# Reading a nanobody interface with a UPF0235 protein

An arginine, with its long, positively charged side chain, stands on a helix at one site on the target, UPF0235 protein COT27_02950 from the Patescibacteria group. The sequence used here may be one domain of that protein. The binder is a 119-residue nanobody. Every structure and binding effect described here is computed, not measured.

Target sequence: MTINVKVKTKARENKIKKISANEYSIKTTAVPEKGKANKAIIKILAEELGVAKSRMRIVNGEKSRNKVMEIV

Starting nanobody: QVQLQESGGGLVQAGGSLRLSCAASGITFNNLVAAWYRQTPGKQRERIAIILGGGNTFYVDSVKGRFTISRDDAKNTMYLQMNSLIPEDTAVYYCNLARDRGDSAEDFWGRGTQVTVSS

Predicted starting complex, target first:
């Protein structure tokens, strides 16, 4: 079960938008390096979906603006 | 003591429909993550549908459009409506409920119900 996420880093605010059932757009203030943006995206998506952060994992596109994420 | 009990399994012809139920006791579904898994002999248990606390649902591609997960919080029961069944859907179906807490999740499982789809 996968979720497609389009990411914008270094944004002025953290913001999430549901595009469709399996697709989200995420803006984060986090920088795109050293896993900081990925940690922020996991936190933002987990909070939106109402699941623990440990249940969210990036399965494709770890270094990409277009990520594939999984609820584990 | 938490108990999950599946019902509604059985034998059905290809193209048919079944509705599985999972009743919970000792825990409430409210705001919890609930899922249906299935398992065929010799394979790993596969999560096929999930419903989150806020009502968002997700499906694996093999069941998308044919199966619908839902829940009734007043009855403390989760459902799986299975339409357009094919022989490949033959499996033991398990109810799963997760209580997420920080970095860990506590999982509860039903005993499973057999679904057999004949051609």
């Amino acid at each position: 079960m996968t979720i497609n996420v389009k990411v914008k880093t270094k944004a002025r605010e953290n913001k999430i938008k549901k595009i469709s059932a399996n697709e989200y757009s995420i803006k984060t203030t986090a920088v795109p390096e050293k896993g900081k943006a990925n940690k922020a995206i996991i936190k933002i998506l987990a909070e939106e979906l109402g699941v623990a952060k440990s249940r969210m994992r990036i399965v494709n596109g770890e270094k990409s603006r277009n990520k594939v994420m999984e609820i584990v | 003591q938490v108990q999950l009990q599946e019902s509604g399994g059985g034998l059905v012809q290809a193209g048919g429909s079944l509705r599985l139920s999972c009743a919970a006791s000792g825990i409430t579904f409210n705001n919890l993550v609930a899922a249906w898994y299935r398992q065929t002999p010799g394979k790993q248990r596969e999560r096929i549908a999930i419903i989150l606390g806020g009502g968002n649902t997700f499906y694996v591609d093999s069941v998308k459009g044919r199966f619908t997960i839902s829940r009734d919080d007043a009855k403390n029961t989760m459902y799986l409506q299975m339409n357009s069944l094919i022989p490949e859907d033959t499996a033991v179906y398990y109810c799963n409920l997760a209580r997420d807490r920080g970095d860990s999740a506590e999982d509860f499982w039903g005993r499973g119900t057999q679904v057999t789809v004949s051609s």

Residues are numbered sequentially along each chain, without an antibody numbering scheme. Each step makes one mutation in the parent sequence, the best design so far, and is judged against it. The starting nanobody has no reliably modelled position on the target.

## The binder's CDR2 and CDR3 loops

Problem 1. Y59H replaces the binder's Tyr59 in CDR2, whose contacts are unknown. Does predicted binding go down?

Solution. Yes, it goes down, and the parent sequence stays. The histidine variant has no dependable placement either, so contacts cannot explain the loss.

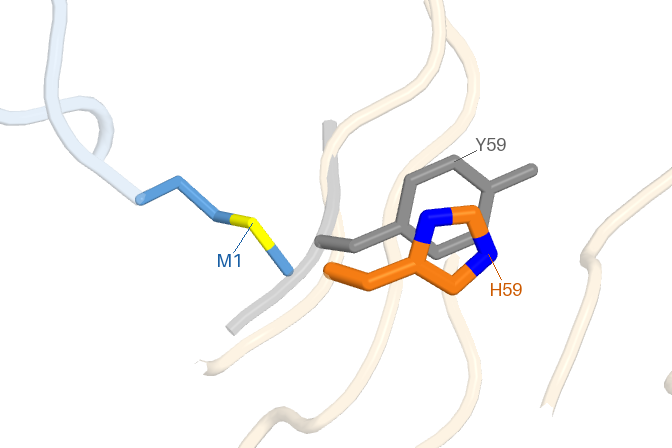
Y59H is shown near the target's Met1, with the old side chain gray, the new one orange and target residues blue. Throughout, dashed lines are the polar contacts of just the one model drawn; a bond that most other predictions lack is treated as absent in the text.

Problem 2. D100F exchanges the binder's Asp100 in CDR3, also without known partners, for phenylalanine. Can you tell whether this damages the modelled interface?

Solution. Yes, predicted binding suffers, and the mutation is dropped. An aromatic ring replaces a negative charge, but the complex remains too uncertain to show why that matters.

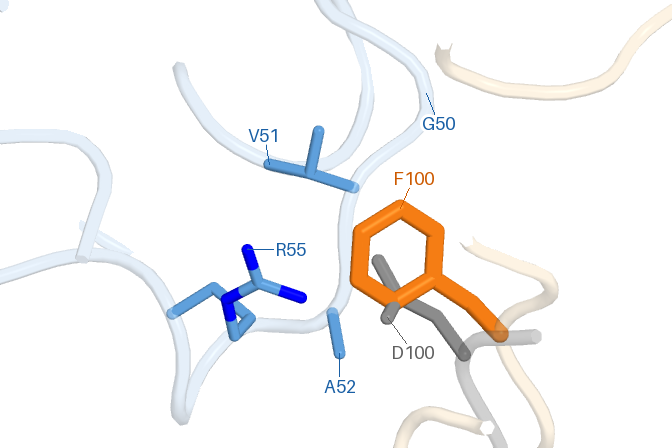
D100F is shown with the target's Gly50, Val51, Ala52 and Arg55.

Problem 3. L52G removes the side chain of the binder's Leu52 in CDR2, which has no established contacts. True or false: this boosts predicted affinity.

Solution. False; predicted affinity falls, so leucine stays. Glycine gives up hydrophobic surface and loosens the backbone, though no reliable arrangement emerges to test either explanation.

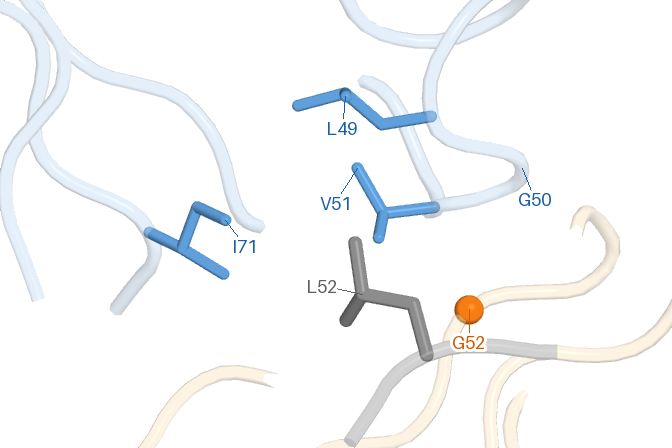
L52G is shown with the target's Leu49, Gly50, Val51 and Ile71.

Problem 4. L52N puts a polar amide in place of the same leucine, its partners still unknown. Does computed binding go down?

Solution. Yes, it goes down, and leucine is kept. The placement is still unresolved. Both replacements remove a nonpolar side chain, which suggests that this position prefers one.

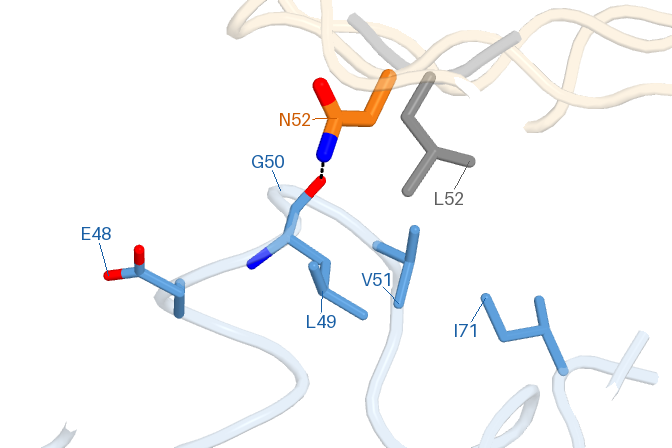
L52N is shown with the target's Glu48, Leu49, Gly50, Val51 and Ile71.

Problem 5. N56R lengthens the binder's Asn56 in CDR2 and adds a positive charge. No contacts can yet be assigned to the asparagine. Does this harm the modelled interface?

Solution. Yes, predicted binding suffers, and asparagine remains. With no trustworthy complex, the effects of size and charge cannot be separated.

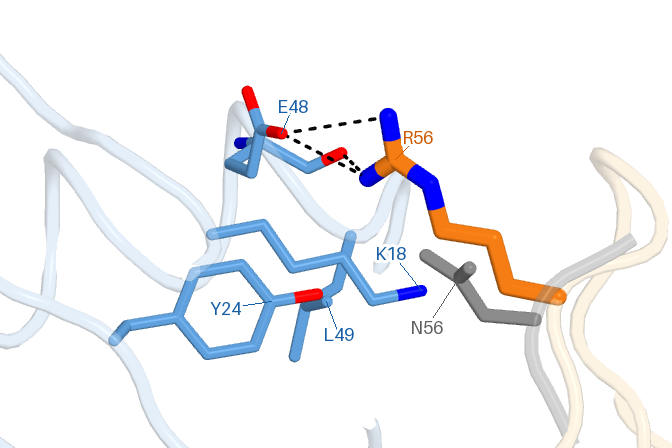
N56R is shown with the target's Lys18, Tyr24, Glu48 and Leu49.

## The later residues of CDR3

Problem 6. D107E extends the binder's Asp107, which has no known partners, by one methylene while keeping its charge. True or false: predicted affinity rises.

Solution. True, predicted affinity goes up, and D107E enters the parent sequence. The nanobody can now be placed on the target, yet Glu107 makes no lasting contact with it. The benefit may be indirect, perhaps through the shape of CDR3.

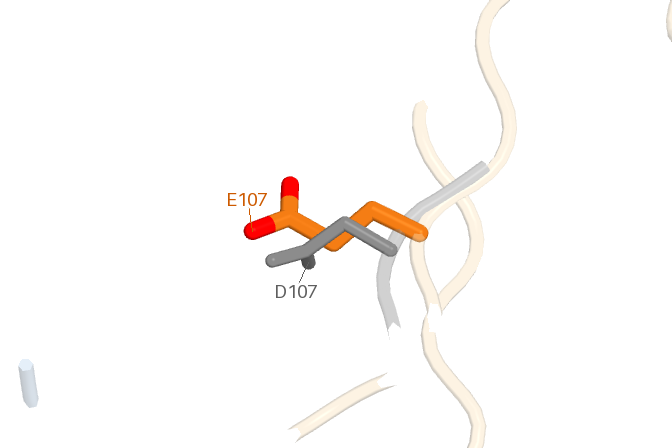
D107E is shown with no target residue close enough to draw.

Problem 7. A105S adds a hydroxyl to the binder's Ala105, which only grazes the target's Arg55. Does predicted binding go down?

Solution. Yes, it drops sharply, and alanine stays. The variant no longer settles convincingly on the target. So faint an original contact does not explain so large a loss.

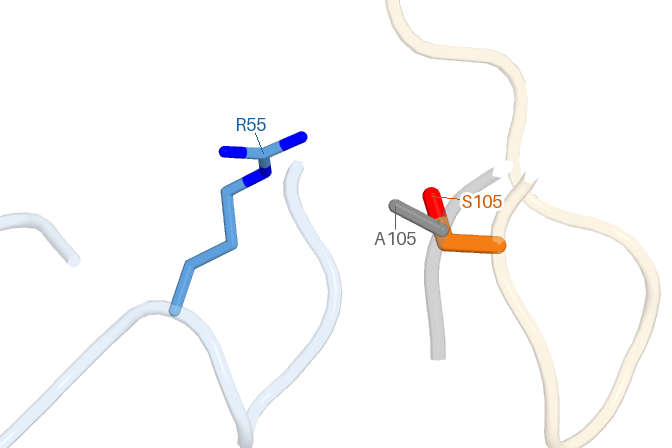
A105S is shown near the target's Arg55, with the variant laid onto the earlier design's pose.

## CDR2 against the target's helix and strands

Problem 8. G54R gives a long, charged side chain to the binder's Gly54 in CDR2, which just brushes the target's Leu49. Can you tell whether this damages the modelled interface?

Solution. No, predicted binding benefits greatly, and G54R is carried forward. Arg54 hydrogen-bonds to the backbone of the target's Glu47 and Glu48, lies against Glu48, Leu49 and Gly50, and makes a backbone-to-backbone hydrogen bond with Leu49. The binder's Asn56 loses its hydrogen bond to the target's Lys18.

These target residues mark the end of a helix, where exposed carbonyl oxygens suit a positive hydrogen-bond donor. Arginine probably caps that end while its long stem adds packing.

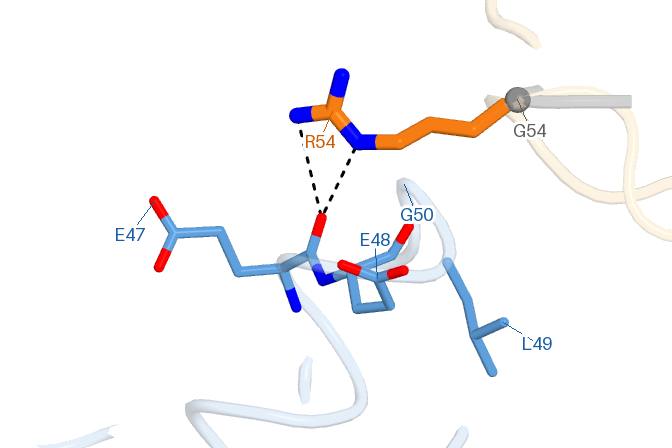
G54R is shown with the target's Glu47, Glu48, Leu49 and Gly50.

Problem 9. F58L replaces the binder's Phe58 in CDR2, whose ring rests on the target's Met1, Ile3, Asn22 and Ile71. True or false: this boosts predicted affinity.

Solution. False; predicted affinity goes down, and phenylalanine stays. Leucine still meets Met1, Ile3 and Asn22 but misses Ile71, as the binder's Leu52 now does too. The smaller side chain probably covers this largely hydrophobic patch less fully.

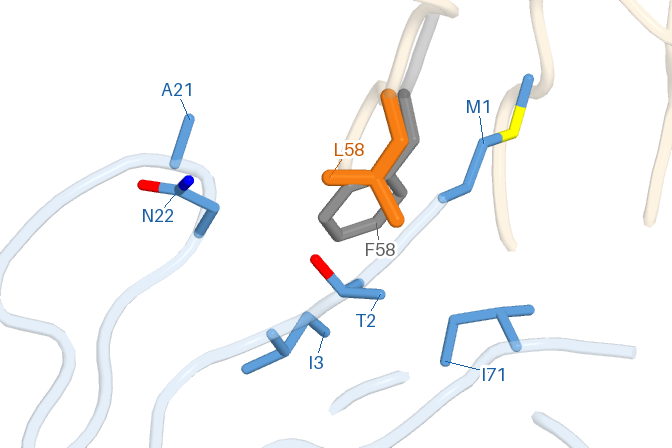
F58L is shown with the target's Met1, Ile3, Asn22 and Ile71.

## CDR3 near the target's Arg55

Problem 10. A105S returns, now in a parent sequence containing Arg54, where the binder's Ala105 has no persistent target contact. Does computed binding go down?

Solution. No, it stays about level, and the mutation is not adopted. Ser105 hydrogen-bonds to the target's Arg55, but an exposed bond may do little more than replace one with water. The contrast with step 7 suggests that a mutation's effect depends on how securely the rest of the binder is seated.

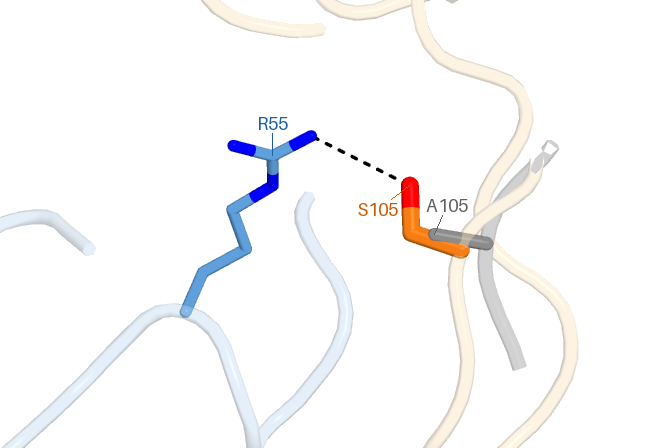
A105S is shown with the target's Arg55.

Problem 11. D100R reverses the charge of the binder's Asp100, which lies against the target's Ala52 and forms a salt bridge with its Arg55. Does this harm the modelled interface?

Solution. Yes, predicted binding suffers badly, so aspartate stays. Arg100 still touches Ala52 but makes its salt bridge with the target's Glu47. The binder's Val33 shifts from the target's Arg55 to Val51, and the binder's Asp103 gains packing and a backbone hydrogen bond with the target's Lys53. These gains apparently cannot repay the loss of an acidic partner for Arg55.

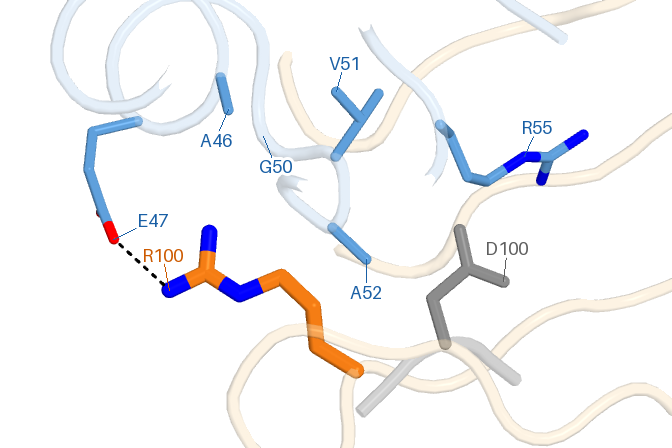
D100R is shown with the target's Glu47, Val51, Ala52 and Arg55.

Problem 12. S104N enlarges the binder's Ser104, which makes no consistent contact with the target. True or false: predicted affinity rises.

Solution. False; predicted affinity is about unchanged, and serine is retained. Asparagine finds no steady partner either, so this exchange of polar side chains probably leaves the interface undisturbed.

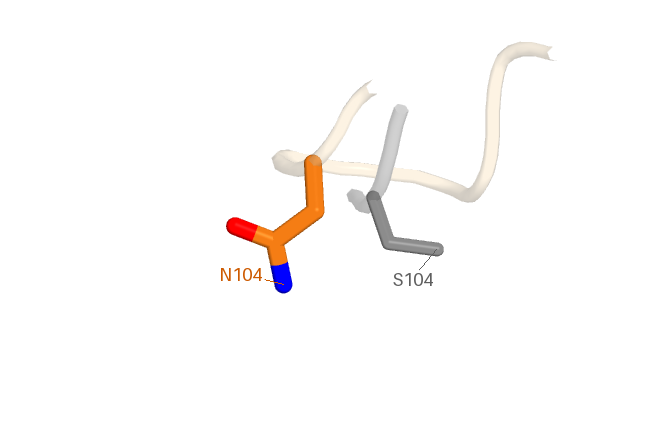
S104N is shown with no target residue near enough to draw.

## The CDR2 face and its surroundings

Problem 13. F58R puts arginine where the binder's Phe58 covers the target's Met1, Ile3, Asn22 and Ile71. Does predicted binding go down?

Solution. Yes, it falls steeply, and the parent sequence stands. The model can no longer place the nanobody reliably. A charge is probably costly to bury on this patch, which would explain why arginine fares worse than leucine.

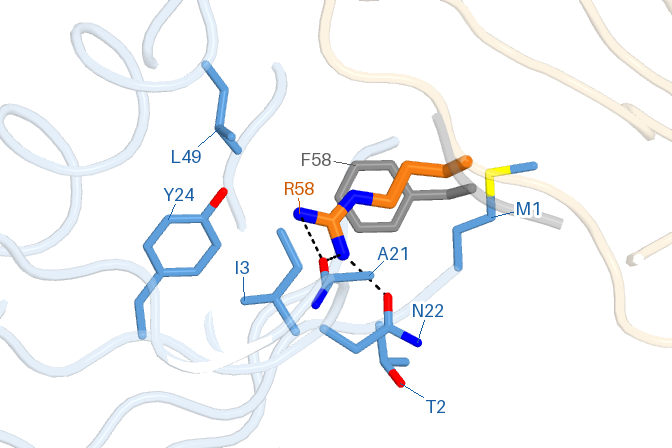
F58R is shown with the target's Met1, Ile3, Asn22, Tyr24 and Leu49.

Problem 14. G53P replaces the binder's flexible Gly53 in CDR2, whose backbone hydrogen-bonds to that of the target's Leu49. Can you tell whether this damages the modelled interface?

Solution. No, predicted binding benefits, and G53P joins the parent sequence. Pro53 nestles against the target's Gly50 and Val51. The binder's positions 53 and 54 both lose their backbone bonds with Leu49, and its Leu52 loses touch with the target's Ile71. Proline has no backbone NH to donate, but its nonpolar ring and a stiffer turn probably outweigh the losses.

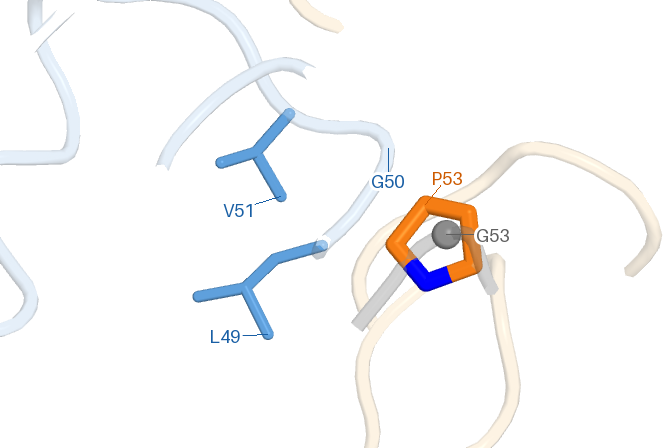
G53P is shown with the target's Leu49, Gly50 and Val51.

Problem 15. D100R is tried with Pro53 present. The binder's Asp100 now touches the target's Ala52 and Arg55, hydrogen-bonding to the backbone of the former and salt-bridging the latter. True or false: the mutation boosts predicted affinity.

Solution. False; predicted affinity drops heavily, and aspartate is kept. Arg100 retains only the packing on Ala52. The binder's Val33, Pro53 and Arg54 lose contact with the target's Arg55, Val51 and Gly50, respectively. The binder's Leu52 regains Ile71, and its Asp103 gains a salt bridge to the target's Lys53 and a backbone bond with Ser54. Neither arginine here nor phenylalanine in step 2 can pair with Arg55 as an acid does, a likely common cause of their losses.

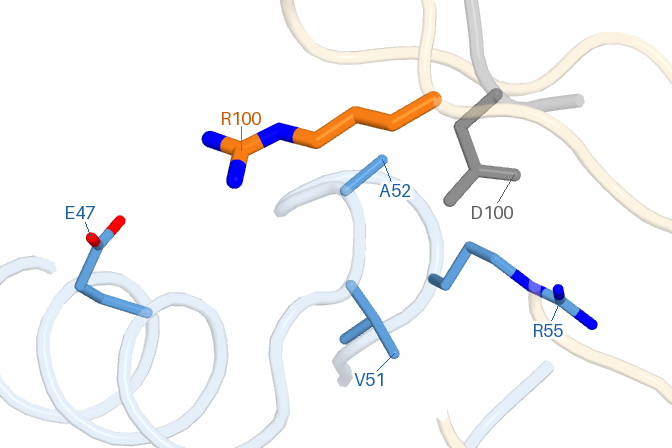
D100R is shown with the target's Glu47, Val51, Ala52 and Arg55.

Problem 16. I50V shortens the binder's Ile50 in CDR2, which sits against the target's Met1. Does computed binding go down?

Solution. No, it stays about level, and isoleucine is retained. Valine also reaches Met1, so the extra carbon seems to contribute little.

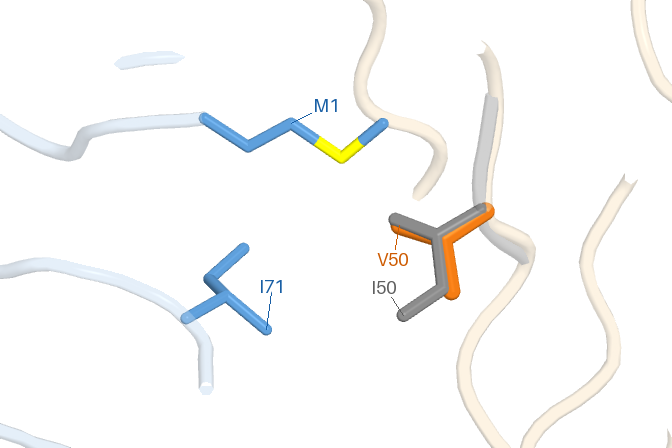
I50V is shown with the target's Met1 and Ile71.

## The whole interface

The best design carries D107E, G54R and G53P. Its predicted binding is far better than the starting nanobody's, and its interface is modelled with confidence.

Final nanobody: QVQLQESGGGLVQAGGSLRLSCAASGITFNNLVAAWYRQTPGKQRERIAIILPRGNTFYVDSVKGRFTISRDDAKNTMYLQMNSLIPEDTAVYYCNLARDRGDSAEEFWGRGTQVTVSS

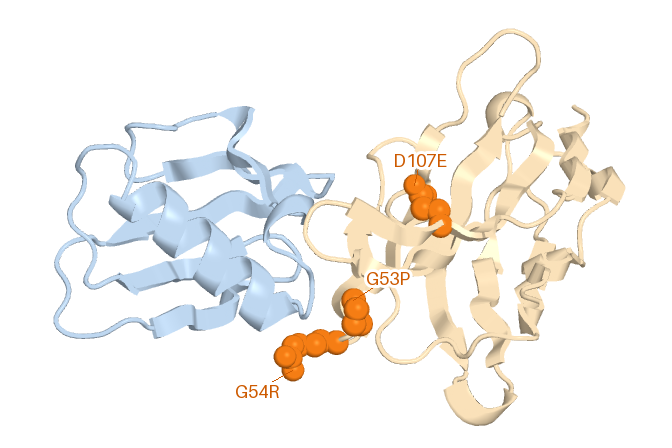
The final complex shows the target in pale blue and the binder in pale orange, with side chains that differ from the start as orange spheres.

On the patch around the target's Met1, Ile3 and Ile71, the predictions favor hydrophobic cover. The binder's position 58 does best with phenylalanine, while position 50 accepts isoleucine or valine. Framework residues Arg47 and Val60 also meet Met1, though neither is varied.

Around the target's helix end and the following loop, from Glu47 to Val51, they favor nonpolar leucine at binder position 52, rigid proline at 53 and arginine at 54 to bond with the exposed backbone. The binder's Asn56, which hydrogen-bonds to the target's Tyr24, is preferred over arginine.

Opposite the target's Arg55, the predictions favor acidic Asp100. Glu107 helps without a steady contact, while the changes tried at 104 and 105 bring no gain. The substitutions to avoid are a positive or aromatic residue at 100, leucine or especially arginine at 58, glycine or asparagine at 52, and histidine at 59.